Student: What is the target?

Tutor: The gamma subunit of formate dehydrogenase from Actinomycetes, or possibly one domain of it.

Student: Here is the target sequence: MAGTVPTTESARATTTRELATAGRAQRGPLLPILHAVMAEHGWVSDEDIAVIADVLNLSRADVHGVVSFYHDFRRTPPPAHRVQVCRGEACQAVGAQALYAAAQARFPAGGDVEVGEVFCLGNCALGPSAVLDGTLVGRLTLERLDTAAAGWTA

And the starting binder, an 80-residue minibinder: SNIRTLIFEIPNSELQYVEHPMFEQLEEKGFSVREALMLMKYIEASLRDPKIEEVKIKRTREGDKTIMELTYDGDLKLNQ

Backbone model:
Amino acid sequence: MAGTVPTTESARATTTRELATAGRAQRGPLLPILHAVMAEHGWVSDEDIAVIADVLNLSRADVHGVVSFYHDFRRTPPPAHRVQVCRGEACQAVGAQALYAAAQARFPAGGDVEVGEVFCLGNCALGPSAVLDGTLVGRLTLERLDTAAAGWTA
Amino acid sequence: SNIRTLIFEIPNSELQYVEHPMFEQLEEKGFSVREALMLMKYIEASLRDPKIEEVKIKRTREGDKTIMELTYDGDLKLNQ
Repeated sequence: MAGTVPTTESARATTTRELATAGRAQRGPLLPILHAVMAEHGWVSDEDIAVIADVLNLSRADVHGVVSFYHDFRRTPPPAHRVQVCRGEACQAVGAQALYAAAQARFPAGGDVEVGEVFCLGNCALGPSAVLDGTLVGRLTLERLDTAAAGWTA
Repeated sequence: SNIRTLIFEIPNSELQYVEHPMFEQLEEKGFSVREALMLMKYIEASLRDPKIEEVKIKRTREGDKTIMELTYDGDLKLNQ
């Protein structure tokens, strides 16, 4: 750092810089750092992207591209619950498209439950599969999804 | 034409996030972040639409691992 640099980094940016600095020596540090930011903040802000790009000497566009590509990273604060239906080829063969559509109808946009997609190639032998609030569930039906979601209501 | 083949070994315990070990292994194989990201986008598209021919994925379960064989056109533009 040159002589004096007046810095008014937010508390969030300071924390993100610490996480990125702690992780930068790893091979392929970007994904581990993004997961650390997700664990700490719950989402990845534009400010976080700028800090990570600076620490790793990557362009903001490259960092943003990775954050936007992976479904497990968020650009907005998280919902109360999340259902991520596997849309991989093997899961499509056992009805994942219909399950995804039914889940979207059951949990419309704007509510406390967010329906998304994930591509998991290995658990499709037990398909259709989904990740419910981080827990992998195989052979999912709408009925079983409703059973799992019953505990989400207060 | 110029066909490339890449092999990924993914422990079955990591299959819910298969994109992470594949991306990390692309970086280990010498792809830049931009190139790896572009190739992962083609892979995702092929999983949604089996008619996509720019990349093909064959998977084989071997015990506690899944072997992912990626075949793609080596002339594919990955840095755009």

Where is the site?

Tutor: Two binder helices lie against the target's L31, V66, F69 and Y70, flanked by its polar H35, D62 and D72 and a loop carrying F119 and L121. All structures and outcomes here are computed, with nothing measured experimentally.

Student: Is binding impaired by H20Q?

Tutor: No, it's predicted to be preserved. In the binder's first helix, histidine touches the target's L31, H35, Y70 and D72, hydrogen-bonding to H35 and D72. Glutamine keeps only L31 and the H35 bond, apparently enough. The start remains the running best.

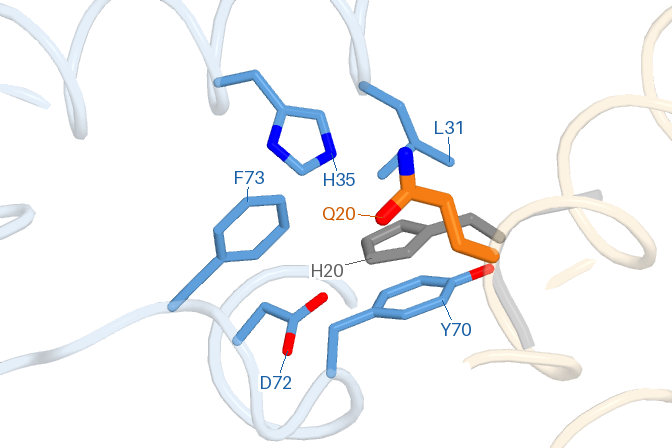
H20Q beside the target's L31, H35, Y70, D72 and F73, with the old side chain gray, the new orange and target residues blue. In every panel, a dashed line is a polar contact in that particular model; only those that persist from model to model count as bonds in the text.

Student: Would dropping L15M with R34L mean missing a better binder?

Tutor: No, drop it; predicted binding declines, and no reliable pose emerges. L15, in a binder loop, rested on the target's G122, while R34, in the second helix, formed a salt bridge with the target's D62. Leucine cannot replace that charge, though either edit could be responsible.

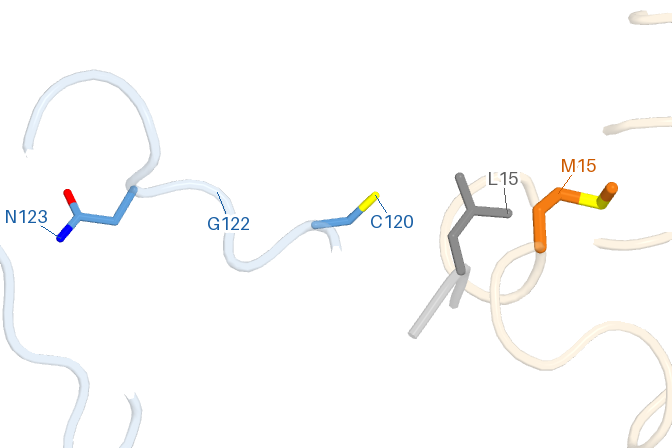
L15M with the target's C120, G122 and N123.

Student: Suppose Y17M and R34M were introduced. What would happen?

Tutor: Binding would probably weaken. The binder's loop residue Y17 lay against the target's D72, and methionine at 34 is also uncharged. The placement is too uncertain to read new contacts.

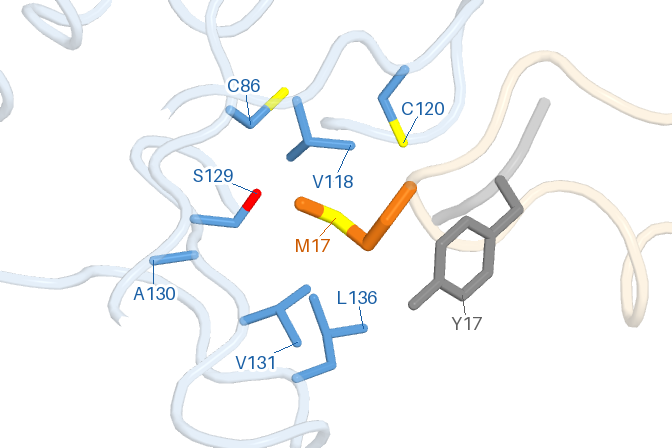
Y17M with target residues including C86, V118 and C120.

Student: Would R34Y with K41R leave binding unaffected?

Tutor: No, it is predicted to drop, again without a trustworthy pose. K41, in the binder's second helix, packed against the target's F69, and arginine is a conservative replacement. These three variants all remove R34, which implicates its salt bridge without isolating it.

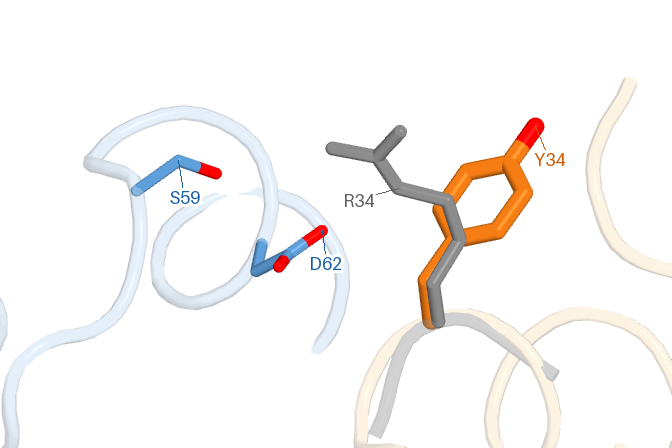
R34Y with the target's S59 and D62.

Student: Should I expect E44K with L47N to boost binding?

Tutor: No, expect no change. In the second helix, lysine keeps glutamate's contacts with the target's F69, F119 and H71, without the like charge near its E117. Asparagine only grazes the target's F119 and L121, where leucine packed. A gain and a loss may cancel; neither edit is kept.

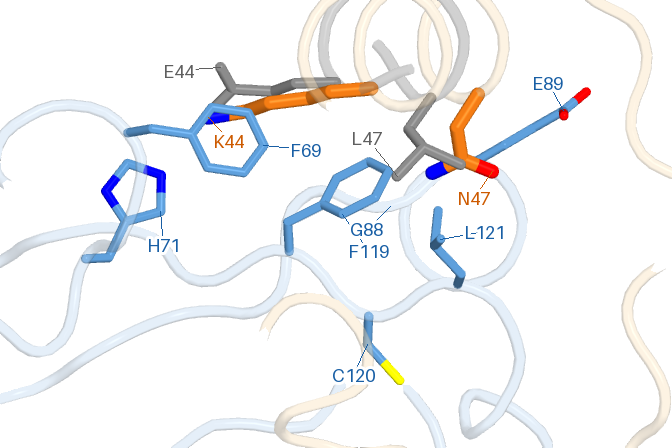
E44K and L47N with target residues including F69, H71, F119 and L121.

Student: Does V18Y impair binding?

Tutor: No, modelled binding holds. Valine, in the first helix, touches the target's L121, and the larger tyrosine reaches F119 too. The binder's R59 gains a salt bridge with the target's E89, but its E19 nears the target's like-charged D72. With no net gain, valine stays.

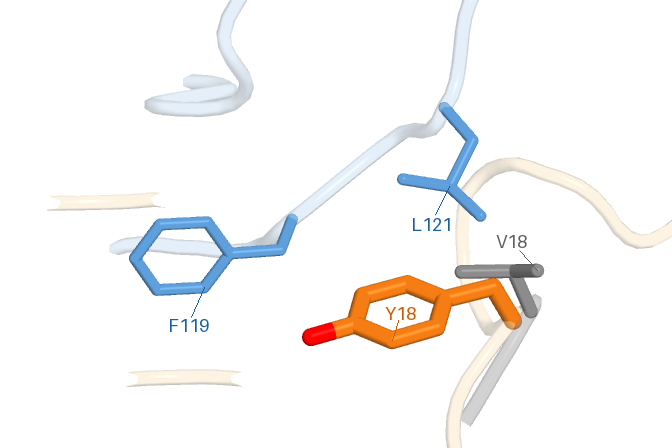
V18Y with the target's F119 and L121.

Student: I'm tempted to skip L15I with R61Y. Would I miss an improvement?

Tutor: No, predicted binding is about the same. Isoleucine trades leucine's contact with the target's G122 for a brush with N123, and binder position 61, on a strand, has no steady contact either way. Both seem peripheral, and neither edit is kept.

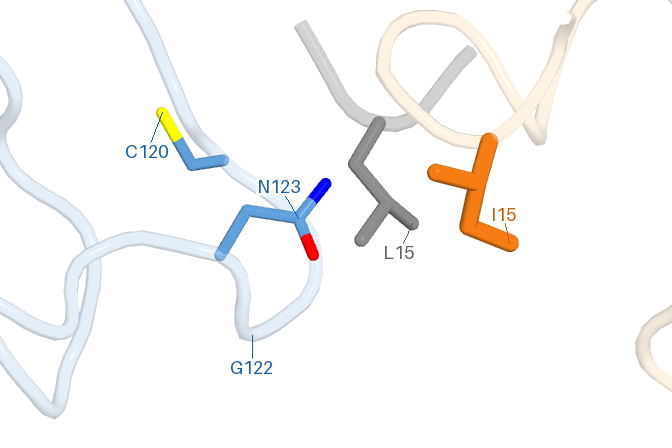
L15I with the target's C120, G122 and N123.

Student: What would L47M with R61N do?

Tutor: Probably very little. Methionine keeps leucine's contact with the target's L121 but loses F119, and binder position 61 still has no lasting partner. Leucine's exact shape seems unnecessary. The start is still the running best.

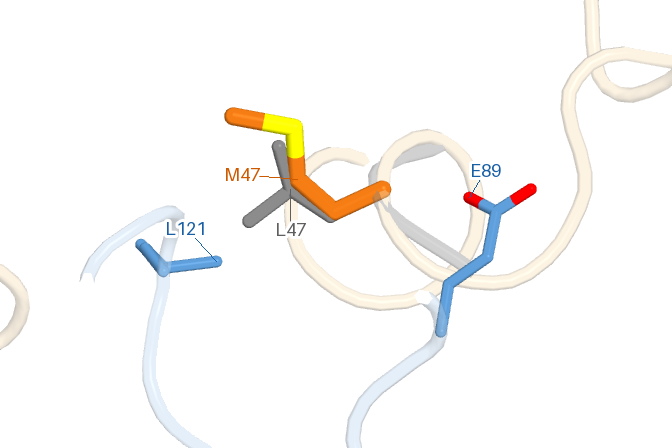
L47M with the target's E89 and L121, the old binder laid onto the new pose.

Student: Is it true that M40L with I57V would make no difference?

Tutor: No, predicted binding falls, and the pose becomes uncertain. M40, in the binder's second helix, lay against the target's F69, and branched leucine may fit that ring less well. But the binder's I57, a strand residue without steady target contact, could matter for the fold.

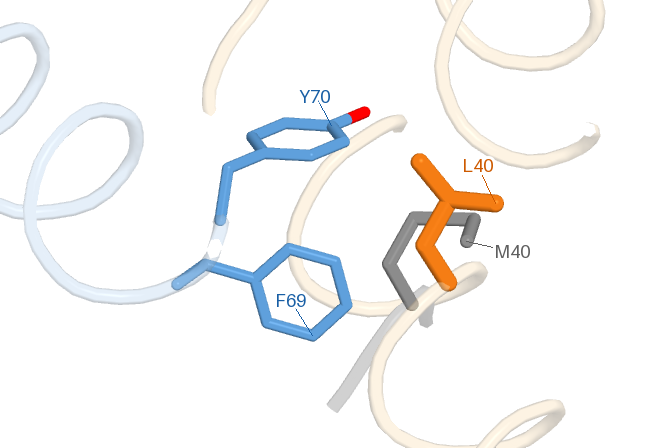
M40L with the target's F69 and Y70.

Student: Should I expect a boost from E19M with E44H?

Tutor: Yes, a boost is likely. In the first helix, methionine keeps glutamate's packing and backbone hydrogen bond with the target's Y70 and adds F69. Histidine stays on the target's F69 and F119, losing both the H71 bond and the like charge near E117. Less acidic side chains plausibly suit this aromatic patch, though the credit can't be divided. This becomes the running best.

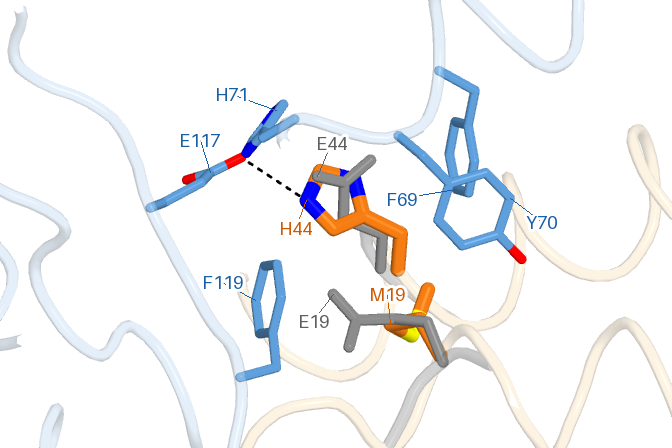
E19M and E44H with the target's F69, Y70, H71, E117 and F119.

Student: Is binding impaired by P21K?

Tutor: Not at all; the prediction improves. Neither residue steadily touches the target, so contacts don't explain it. Replacing proline may favor the binder's first helix, but that is conjecture. P21K joins the running best.

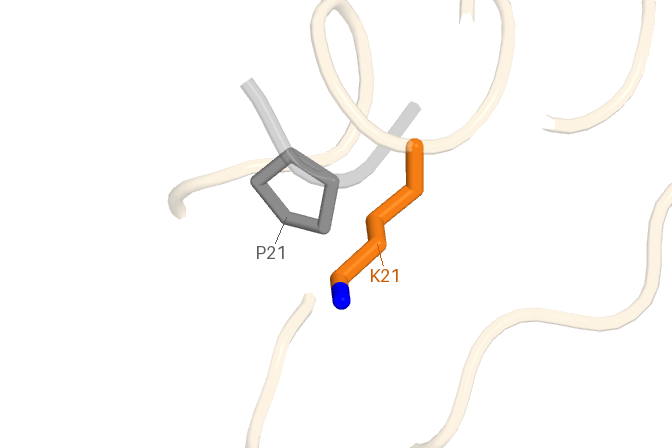
P21K, with no target residue close enough to draw.

Student: Would leaving out H20Q on this background mean missing a better binder?

Tutor: No, it is predicted to bind about the same. Glutamine retains histidine's contacts with the target's L31 and Y70 and its hydrogen bond to D72, and adds one to H35. An extra hydrogen bond need not help, so histidine stays.

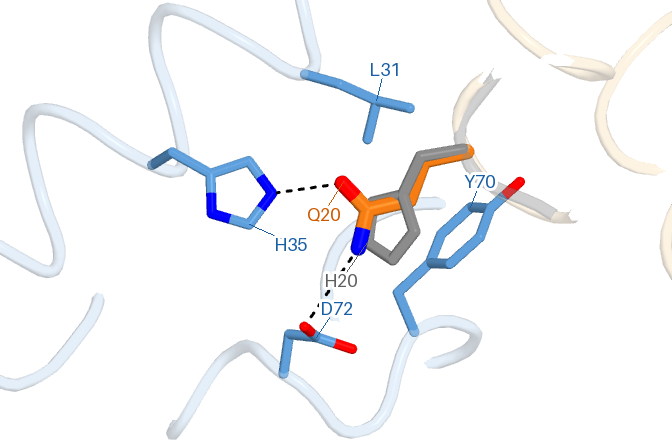
H20Q with the target's L31, H35, Y70 and D72, the old binder laid onto the new pose.

Student: Suppose E27M were introduced. What then?

Tutor: Binding would probably weaken sharply. Both side chains, in the binder's first helix, rest on the target's G28, so the contacts don't account for the drop. Glutamate's charge or polarity may matter here, and it stays.

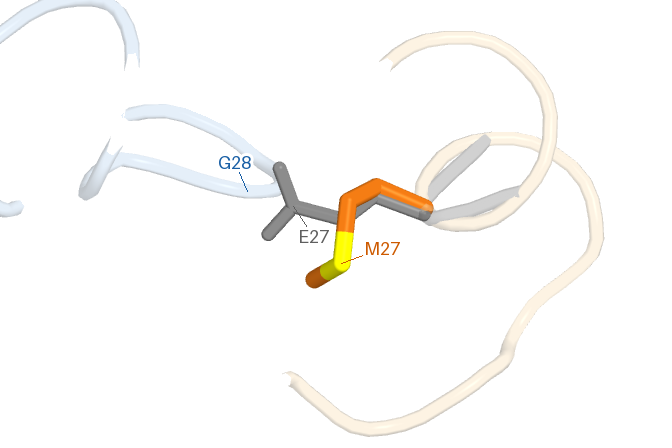
E27M with the target's G28, the old binder laid onto the new pose.

Student: Would H20F with L47R leave binding unaffected?

Tutor: No, predicted binding rises. Phenylalanine gives up the hydrogen bond to the target's D72 but packs against L31, H35, Y70, D72 and F73, a largely aromatic pocket that plausibly suits a nonpolar ring. Arginine reaches the target's L121, which leucine was no longer steadily touching. Either could contribute, and both enter the running best.

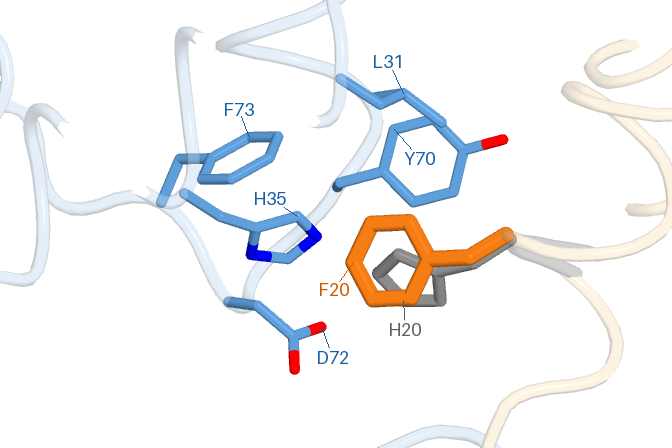
H20F with the target's L31, H35, Y70, D72 and F73, the old binder laid onto the new pose.

Student: Should I expect R59D to boost binding?

Tutor: No, expect no change. From a binder strand, arginine packs against the target's L121 and hydrogen-bonds to its backbone. The short aspartate does neither, so those contacts look dispensable. The running best stands.

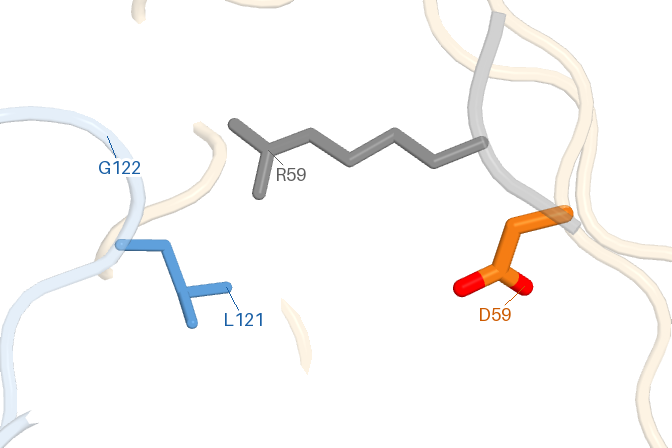
R59D with the target's L121 and G122.

Student: Is binding impaired by R34I with R48V?

Tutor: Yes, in the prediction. Isoleucine still touches the target's D62 but cannot form the salt bridge. In the second helix, valine at 48 removes a like charge near the target's R87 and only skims R87 and Q92. That relief seems unlikely to hurt, so I suspect the lost bridge. Both arginines stay.

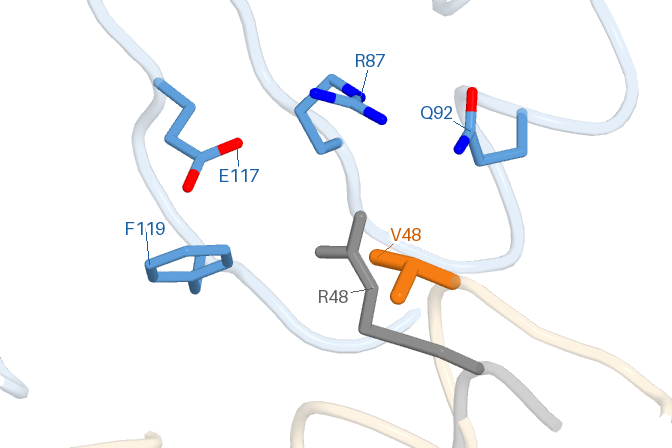
R48V with the target's R87, Q92, E117 and F119.

Student: If I drop M19Y with K41R, do I miss a better binder?

Tutor: No, computed binding is about the same. Both positions still touch the target's F69, and tyrosine keeps the bond to its Y70, which uses backbone rather than a particular side chain. Neither edit is kept. Tolerance of K41R here also points toward R34Y in their earlier pairing.

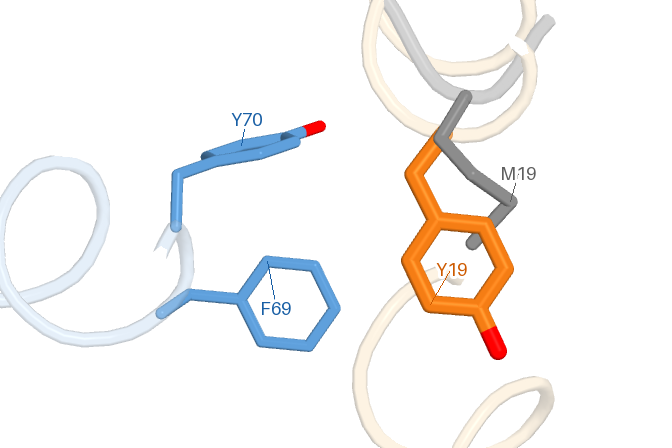
M19Y with the target's F69 and Y70.

Student: What would happen with F20H and R59M?

Tutor: Binding would probably weaken. Histidine regains the hydrogen bond to the target's D72 but loses H35 and F73, while methionine loses arginine's hold on the target's L121. Since R59D lost that hold harmlessly, the missing phenylalanine is the likelier cause.

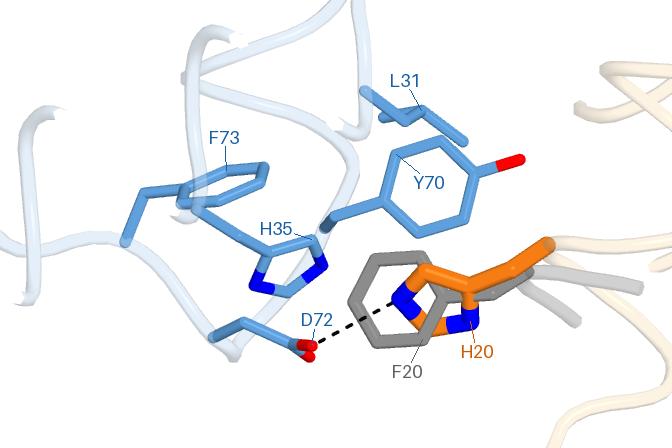
F20H with the target's L31, H35, Y70, D72 and F73.

Student: Which design is best overall?

Tutor: The one carrying E19M, H20F, P21K, E44H and L47R, predicted to bind far better than the start, with a confident interface: SNIRTLIFEIPNSELQYVMFKMFEQLEEKGFSVREALMLMKYIHASRRDPKIEEVKIKRTREGDKTIMELTYDGDLKLNQ

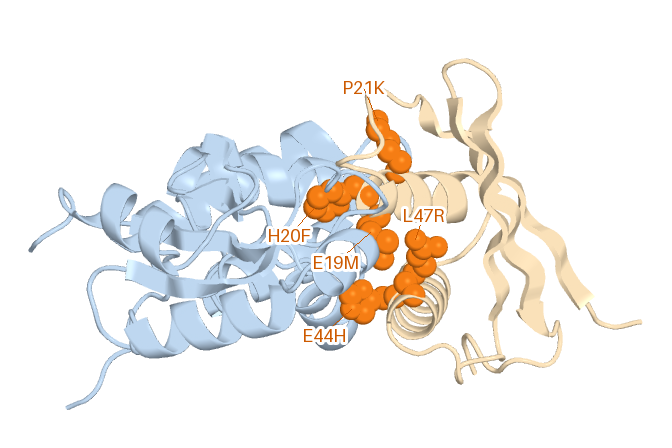
The final complex, target pale blue and binder pale orange, with side chains changed from the start as orange spheres.

Student: So what does this target want?

Tutor: The predictions favor nonpolar coverage of its L31, V66, F69 and Y70. The binder supplies it with phenylalanine at 20, methionine or tyrosine at 19, M40, and the untested F23 and L37, with H44 bridging the target's F69 and F119. They also favor arginine at binder position 34, opposite the target's D62, glutamate at 27, and lysine over proline at 21, although contacts explain neither of the last two.

Binder positions 18, 47 and 59, around the target's L121, appear tolerant. Avoid E27M and uncharged replacements for R34, be wary of M40L with I57V, and don't assume that an added contact means stronger predicted binding.